# An antibody Fv against the cyclin-dependent kinases regulatory subunit

Target, the cyclin-dependent kinases regulatory subunit from Amniota: LRTIEWYRHVMLPKDIAKLVPKTHLMSESEWRNLGIQQSQGWVHYMTHESEPHILLFRRPPPKKPKK

Starting Fv: VH: EVQLLESGGGLVRPGGSLRLSCAASEFTFKYYDMVWVRQAPGKGLEWVSAIVFDGGRTYYADSVKSRFTISRDNSKNTLYLQMNSLRAEDTAVYYCARKGDLGSNDFDLWGRGTLVTVSS VL: QSVLTQPPSVSAAPGQKVAVSCSGSSSNIGYDYVSWYQQLPGTAPKLLIYDNNKRASGIPDRFSGSKSGTSATLGITGLQTGDEADYYCGTLDYSLDSLVFGGGTRLTVL

The predicted pose of the binder on its target:
Amino acid sequence: LRTIEWYRHVMLPKDIAKLVPKTHLMSESEWRNLGIQQSQGWVHYMTHESEPHILLFRRPPPKKPKK
Amino acid sequence: EVQLLESGGGLVRPGGSLRLSCAASEFTFKYYDMVWVRQAPGKGLEWVSAIVFDGGRTYYADSVKSRFTISRDNSKNTLYLQMNSLRAEDTAVYYCARKGDLGSNDFDLWGRGTLVTVSS
Amino acid sequence: QSVLTQPPSVSAAPGQKVAVSCSGSSSNIGYDYVSWYQQLPGTAPKLLIYDNNKRASGIPDRFSGSKSGTSATLGITGLQTGDEADYYCGTLDYSLDSLVFGGGTRLTVL
Repeated sequence: LRTIEWYRHVMLPKDIAKLVPKTHLMSESEWRNLGIQQSQGWVHYMTHESEPHILLFRRPPPKKPKK
Repeated sequence: EVQLLESGGGLVRPGGSLRLSCAASEFTFKYYDMVWVRQAPGKGLEWVSAIVFDGGRTYYADSVKSRFTISRDNSKNTLYLQMNSLRAEDTAVYYCARKGDLGSNDFDLWGRGTLVTVSS
Repeated sequence: QSVLTQPPSVSAAPGQKVAVSCSGSSSNIGYDYVSWYQQLPGTAPKLLIYDNNKRASGIPDRFSGSKSGTSATLGITGLQTGDEADYYCGTLDYSLDSLVFGGGTRLTVL
């Protein structure tokens, strides 16, 4: 079964949205350089093709310990 | 002002059903994950269920699994909890709450609650 | 009976400080981010602290949070009579696959 994960949407100004790479999901440094301010641990998950100014982030839970 | 308002609570016999609603206003409901949390009289908080922003994943506490169903209608800005096969231990105030934007487990907006009493 | 243990009550005088503890395990507090909630009498809970030690919007800096190992602590300084409330810790427990809250701590300001 899936562990609970949380999601958030971030709205970009349209001129900033044009700078979002289409070739890969952004790293933390990349989205911080675009001016997005949020806690660490948020992972860029999706950008909708029909709404390119809206970014979807997820926050994975910490990895479970092995032992 | 941003708000959540629960409704649908009441008195019901064991084995009965109720459907709770949580109306959201003044924020873009469809972007937010949501939870139900309950509080029995004089007791602490107990998580009941969670649903992601688009309804694609749902989660339930073991105590309510198979009896309760969380759902949402984003076109109506409304969260629901269908409660079936109710038991005395389900008696509680039921809150809906919004998962906030900044961290994990940060429920930053709560409704005022609706009371469910399960009694013969 | 919650897997997160809080003292049932704490008290201190106005202007003083108090700490509220939350004791758990490696499957919860030792695993995931901790949040804290204030519940004033007759009201819904209000978020105070998220991500172990970060204050929610509008929360004064006399509220603080910390986490060490499998325990978390909410600190309140400069106590005011309006701080009299129940306080809850919360986090994810991966063994239960559930969000869990502590049993709550009643703060009395004498």

The site spans the target's R2–E5 loop, strand residues including W6–H9 and R59, loop residues S39 and W42, and a tail of prolines and lysines from P61 to K67. Binder residues carry HC (heavy chain) or LC (light chain), and unprefixed residues are the target's. Numbering is sequential along each chain.

All structures and outcomes here are computed predictions, and none comes from an assay. Each trial edits the incumbent, the best design so far.

## CDR-L2 and CDR-H2

Trial 1 makes LC D51W, replacing a CDR-L2 aspartate that forms a salt bridge with R59. It scores far below the incumbent, the starting design. No reliable pose emerges. The charge is gone, and the bulky indole probably crowds the interface.

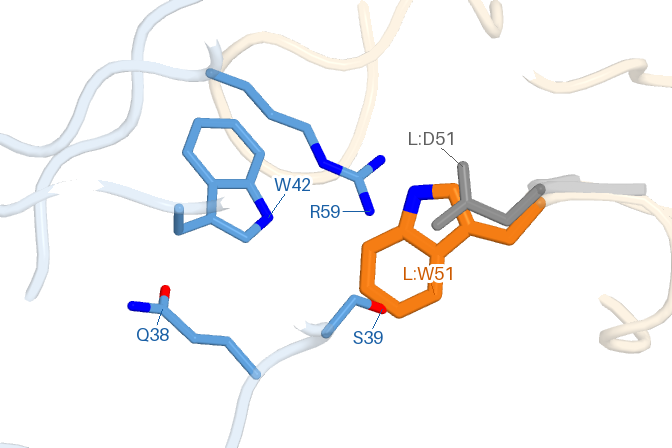
LC D51W laid onto the earlier pose, with the old side chain gray, the new one orange and target Q38, S39, W42 and R59 blue. Here and below, any dashes link polar atoms that lie close in one sampled model; the text counts only contacts that most of the models share.

Trial 2 combines HC R57E, Y59L and G103D. In CDR-H2, HC R57 hydrogen-bonds to Y7 and rests against the like-charged R2, while HC Y59 packs on I4. HC G103 in CDR-H3 grazes W42 and R59. The trio scores far below the incumbent. The pose is uncertain, and no single edit can be blamed.

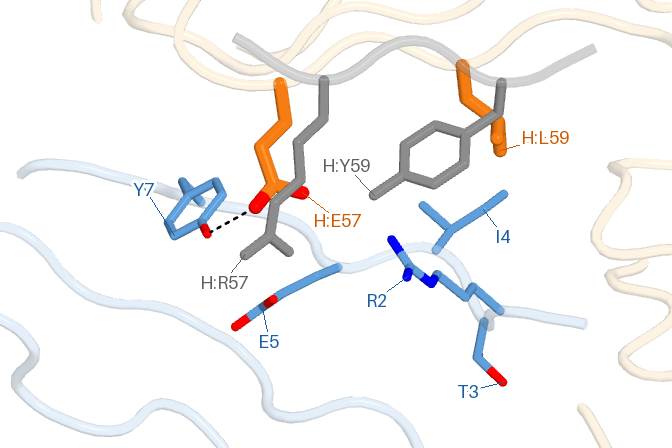
HC R57E and Y59L with target R2–E5 and Y7.

Trial 3, HC V52P, changes a CDR-H2 valine that packs on Y7. It scores above the incumbent and replaces it. Proline keeps that packing and may stiffen the loop. HC R57 loses its bond to Y7, but HC Y59 gains one to the E5 backbone, and LC D32 forms a salt bridge with R59.

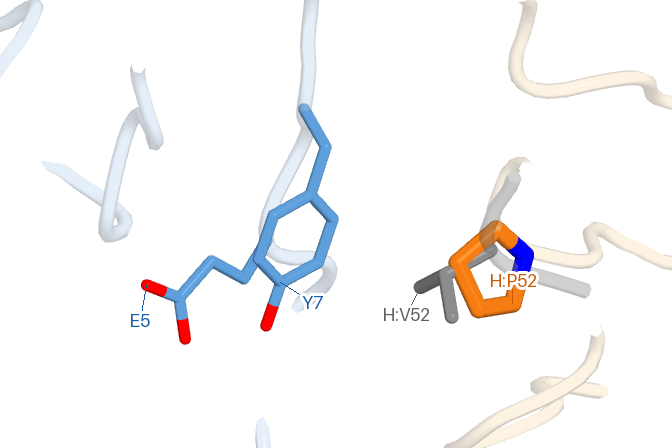
HC V52P with target E5 and Y7.

## CDR-L3, CDR-L1 and CDR-H1

Trial 4 makes LC Y94L in CDR-L3, where tyrosine lies against K64 and P65. The variant scores level with the incumbent and is not kept. Leucine only brushes T3, but LC Y31, Y33 and N52 pick up contacts with K66 and K67, which may offset the loss.

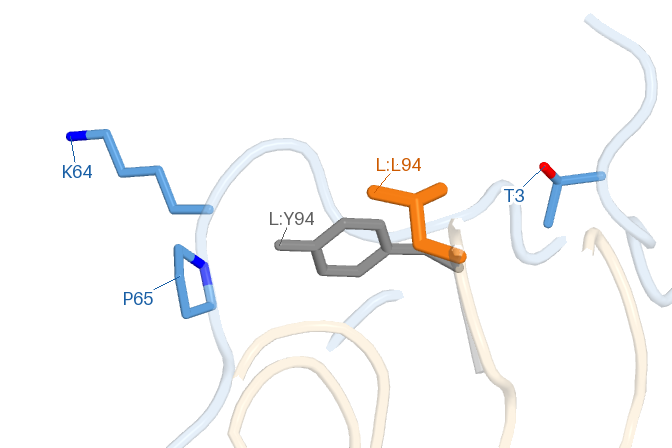
LC Y94L with target T3, K64 and P65.

Trial 5 joins HC K30G, HC F107W and LC Y33D. HC K30 skims H9, HC F107 packs on W6, and LC Y33 packs on S39. Together they score far below the incumbent. Neither the glycine nor the aspartate holds a contact. HC W107 still meets W6, but HC V35 no longer does, so the larger ring may disturb the pocket, though its effect is not isolated.

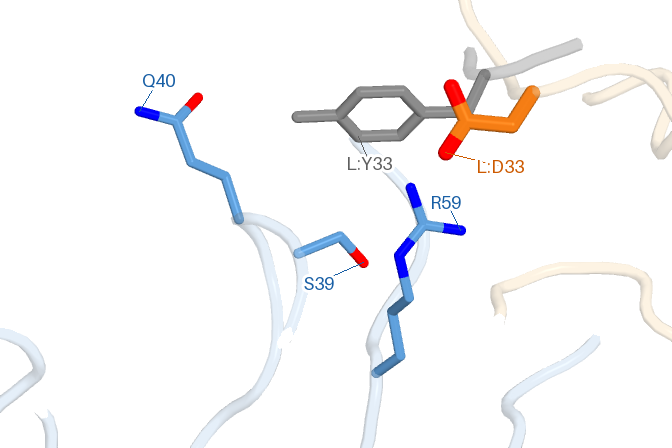
LC Y33D with target S39, Q40 and R59.

Trial 6 makes HC Y31S, HC K99F and LC D51Y. HC Y31 in CDR-H1 packs on H9 and bonds to it through its own backbone, HC K99 lies against W6, and LC D51 now only grazes S39. The result scores far below the incumbent, with no dependable pose. A second aromatic at LC 51 again suggests crowding, but either heavy-chain edit could be responsible.

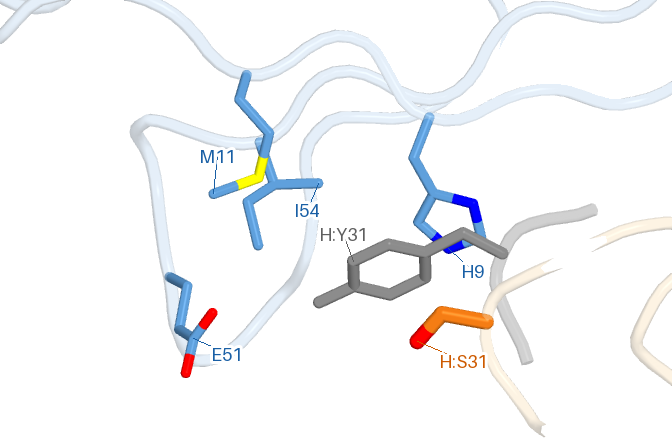
HC Y31S with target H9, M11, E51 and I54.

Trial 7 is LC D32N, at a CDR-L1 aspartate that pairs with R59 and packs on P62. This edit scores far below the incumbent and leaves the pose unresolved. Asparagine is almost the same size, so the missing negative charge is the likely cause.

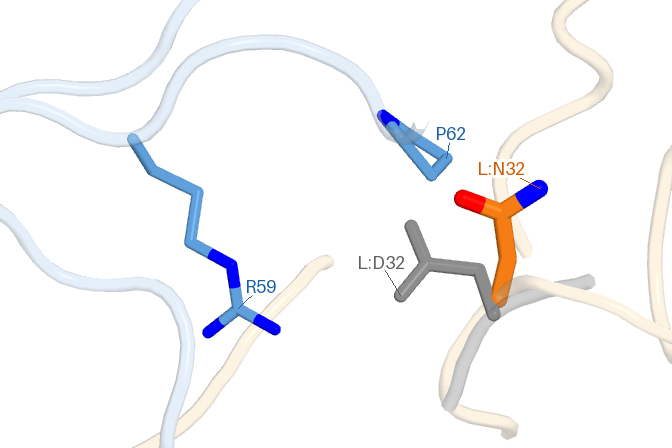
LC D32N with target R59 and P62.

## CDR-H2, CDR-H3 and CDR-L3

Trial 8 brings together HC R57H, Y59I and G103W. HC R57 sits against R2, HC Y59 packs on I4 and bonds to the E5 backbone, and HC G103 lightly touches S39 and W42. The set scores far below the incumbent and yields no trustworthy pose. Like trial 2, it removes both the tyrosine and the glycine, and either loss may matter.

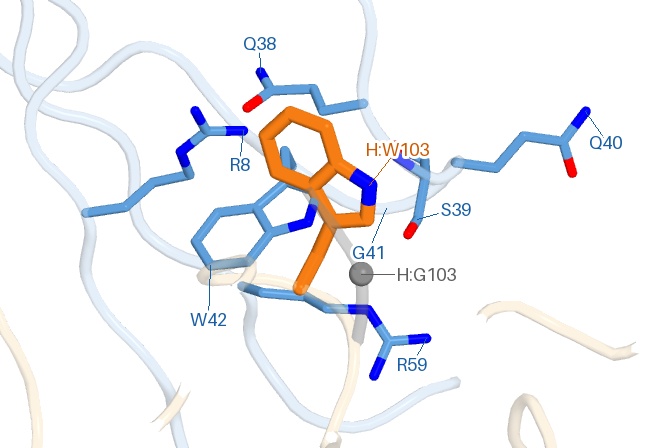
HC G103W laid onto the earlier pose, near target R8, S39, W42 and R59.

Trial 9 makes HC K30S, R57G and S104L. HC K30 grazes H9 and HC R57 meets R2. In CDR-H3, HC S104 bonds to S39 and R59, packs on R59, and bonds to W6 through its backbone. This variant scores below the incumbent. HC S30 and G57 make only faint contact, while leucine packs on S39, W42 and R59 without hydrogen bonds. That polar patch may suit it poorly, although the edits cannot be separated.

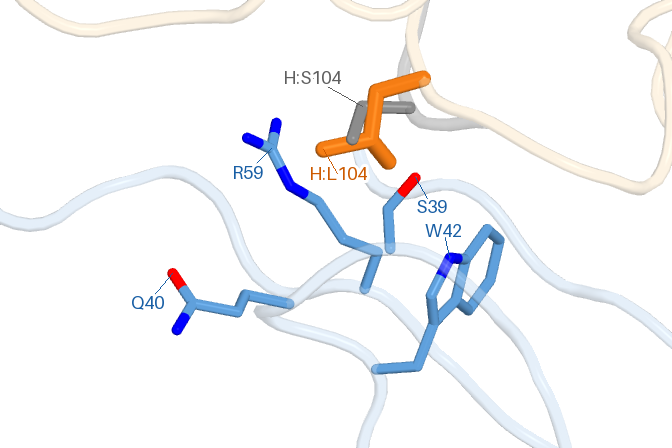
HC S104L with target S39, Q40, W42 and R59.

Trial 10, LC L92I, alters a CDR-L3 leucine packed on T3 and I4. Scoring above the incumbent, it is carried forward. Isoleucine only brushes T3, I4 and W6, so its own contacts do not explain the gain. It may let the neighbors settle: HC Y59 reaches T3, the HC G103 backbone bonds to W42, and LC Y31 packs on P65, though HC S104 loses its bonds to S39 and R59.

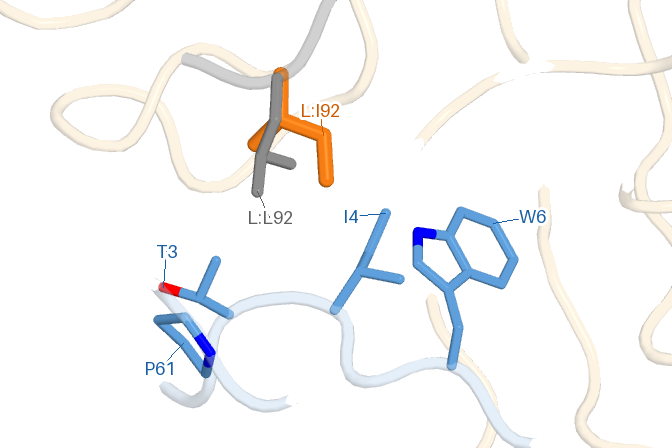
LC L92I with target T3, I4, W6 and P61.

## CDR-H3, CDR-H1 and their neighbors

Trial 11 is HC D101E, at a CDR-H3 residue whose backbone bonds to R8. The variant scores below the incumbent. That bond survives, but the backbone bonds from HC L102 to S39 and HC G103 to W42 vanish. The longer side chain may shift the loop.

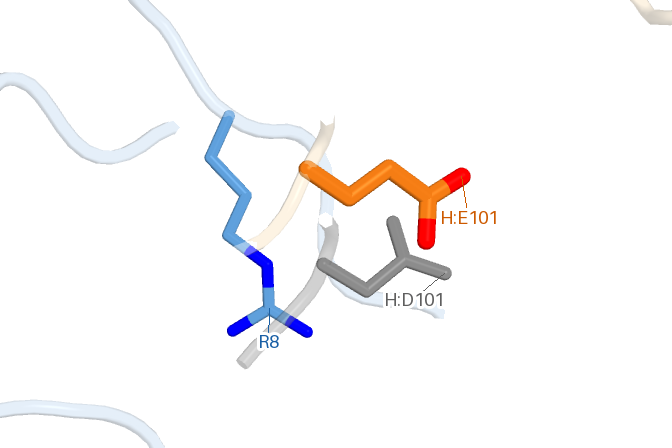
HC D101E with target R8.

Trial 12 makes HC D33N in CDR-H1, where aspartate packs on W6 and Y7 and bonds to the Y7 backbone. It scores far below the incumbent. Asparagine retains only the W6 packing, and the pose shifts. A carboxylate is the stronger hydrogen-bond acceptor, which probably helps hold this strand in place.

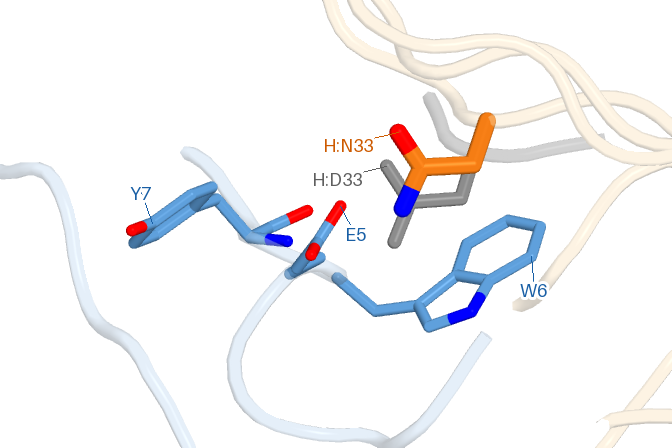
HC D33N with target E5, W6 and Y7.

Trial 13 edits CDR-H3 with HC K99Q, D101W and S104Q. HC K99 packs on W6, the HC D101 backbone bonds to R8, and HC S104 packs on R59 while its backbone bonds to W6. The combination scores far below the incumbent. With no settled pose, the cause stays open.

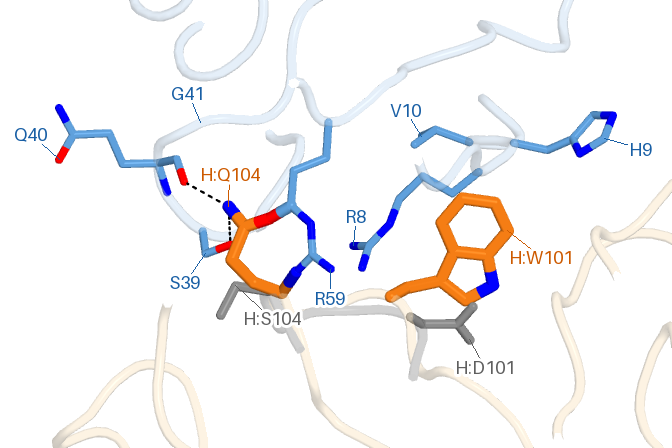
HC S104Q and D101W with target R8, H9, S39 and R59.

Trial 14, HC G103N, adds a side chain to the glycine whose backbone bonds to W42. It scores far below the incumbent. Asparagine bonds to S39 instead, while HC Y31, A50 and Y59 lose packing on M11, W6 and T3 respectively. The loop probably needs glycine's small size or backbone freedom, which also fits the aspartate and tryptophan variants.

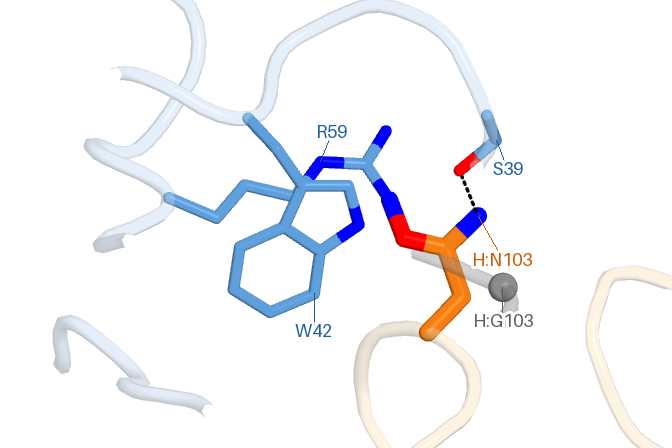
HC G103N with target S39, W42 and R59.

Trial 15 combines HC R57S, HC S104D and LC N52Y. HC R57 lies near the like-charged R2, HC S104 still meets W6 and R59, and LC N52 in CDR-L2 bonds to the K67 backbone. The design scores above the incumbent and takes its place. HC D104 keeps the serine's contacts, bonds to S39 and W42, and forms salt bridges with R59 and K66. HC S57 makes no lasting contact but removes a likely repulsion, and LC Y52 just grazes K67. Charge matching is a plausible reason, though no edit is tested alone.

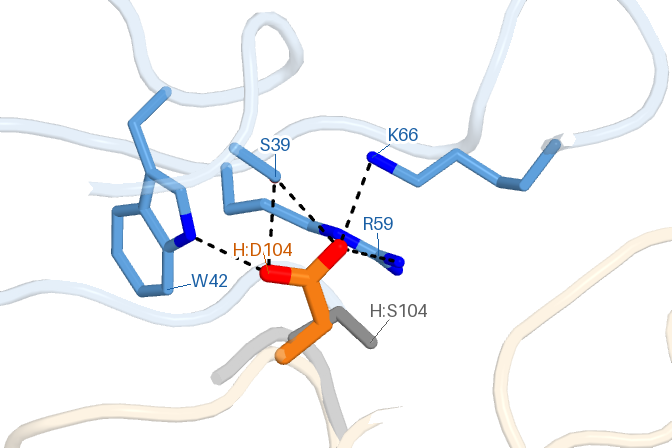
HC S104D with target S39, W42, R59 and K66.

## The whole interface

The best design carries HC V52P, R57S and S104D with LC N52Y and L92I. It scores far above the start, and its interface is confidently predicted.

Final Fv: VH: EVQLLESGGGLVRPGGSLRLSCAASEFTFKYYDMVWVRQAPGKGLEWVSAIPFDGGSTYYADSVKSRFTISRDNSKNTLYLQMNSLRAEDTAVYYCARKGDLGDNDFDLWGRGTLVTVSS VL: QSVLTQPPSVSAAPGQKVAVSCSGSSSNIGYDYVSWYQQLPGTAPKLLIYDYNKRASGIPDRFSGSKSGTSATLGITGLQTGDEADYYCGTIDYSLDSLVFGGGTRLTVL

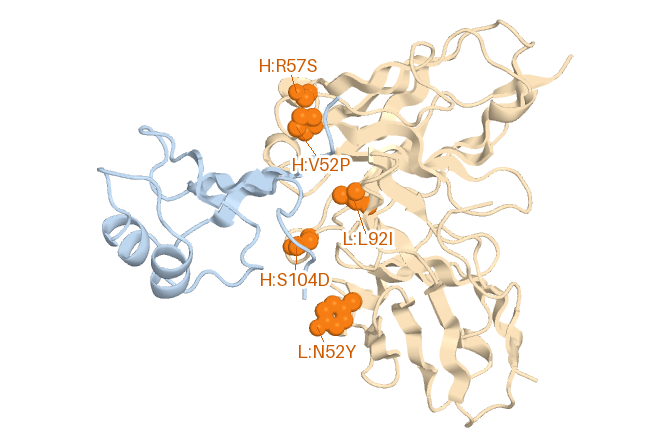
The final complex, target pale blue and binder pale orange, with side chains that differ from the start as orange spheres.

## What the target wants

The predictions favor a close-fitting pocket for W6, lined by HC D33, V35, A50, K99 and F107 and LC L99. They favor aspartate at HC 33 for the Y7 backbone and proline at HC 52 against its ring. Aromatics cover the flanks: HC Y31 and F53 at H9, HC Y59 at R2–I4, and LC Y31 along the tail. Isoleucine is preferred to leucine at LC 92, beside I4.

Around R59 and K66, the predictions favor short acidic side chains, clearly at LC 32 and probably at HC 104. CDR-H3 bonds to R8 through its backbone and does best with HC D101 and G103 intact.

The edits to avoid are neutralizing HC D33 or LC D32, lengthening HC D101, adding a side chain at HC 103 and putting a bulky aromatic at LC 51. Positive charge beside R2 may also be unfavorable, though that evidence comes only from combined edits.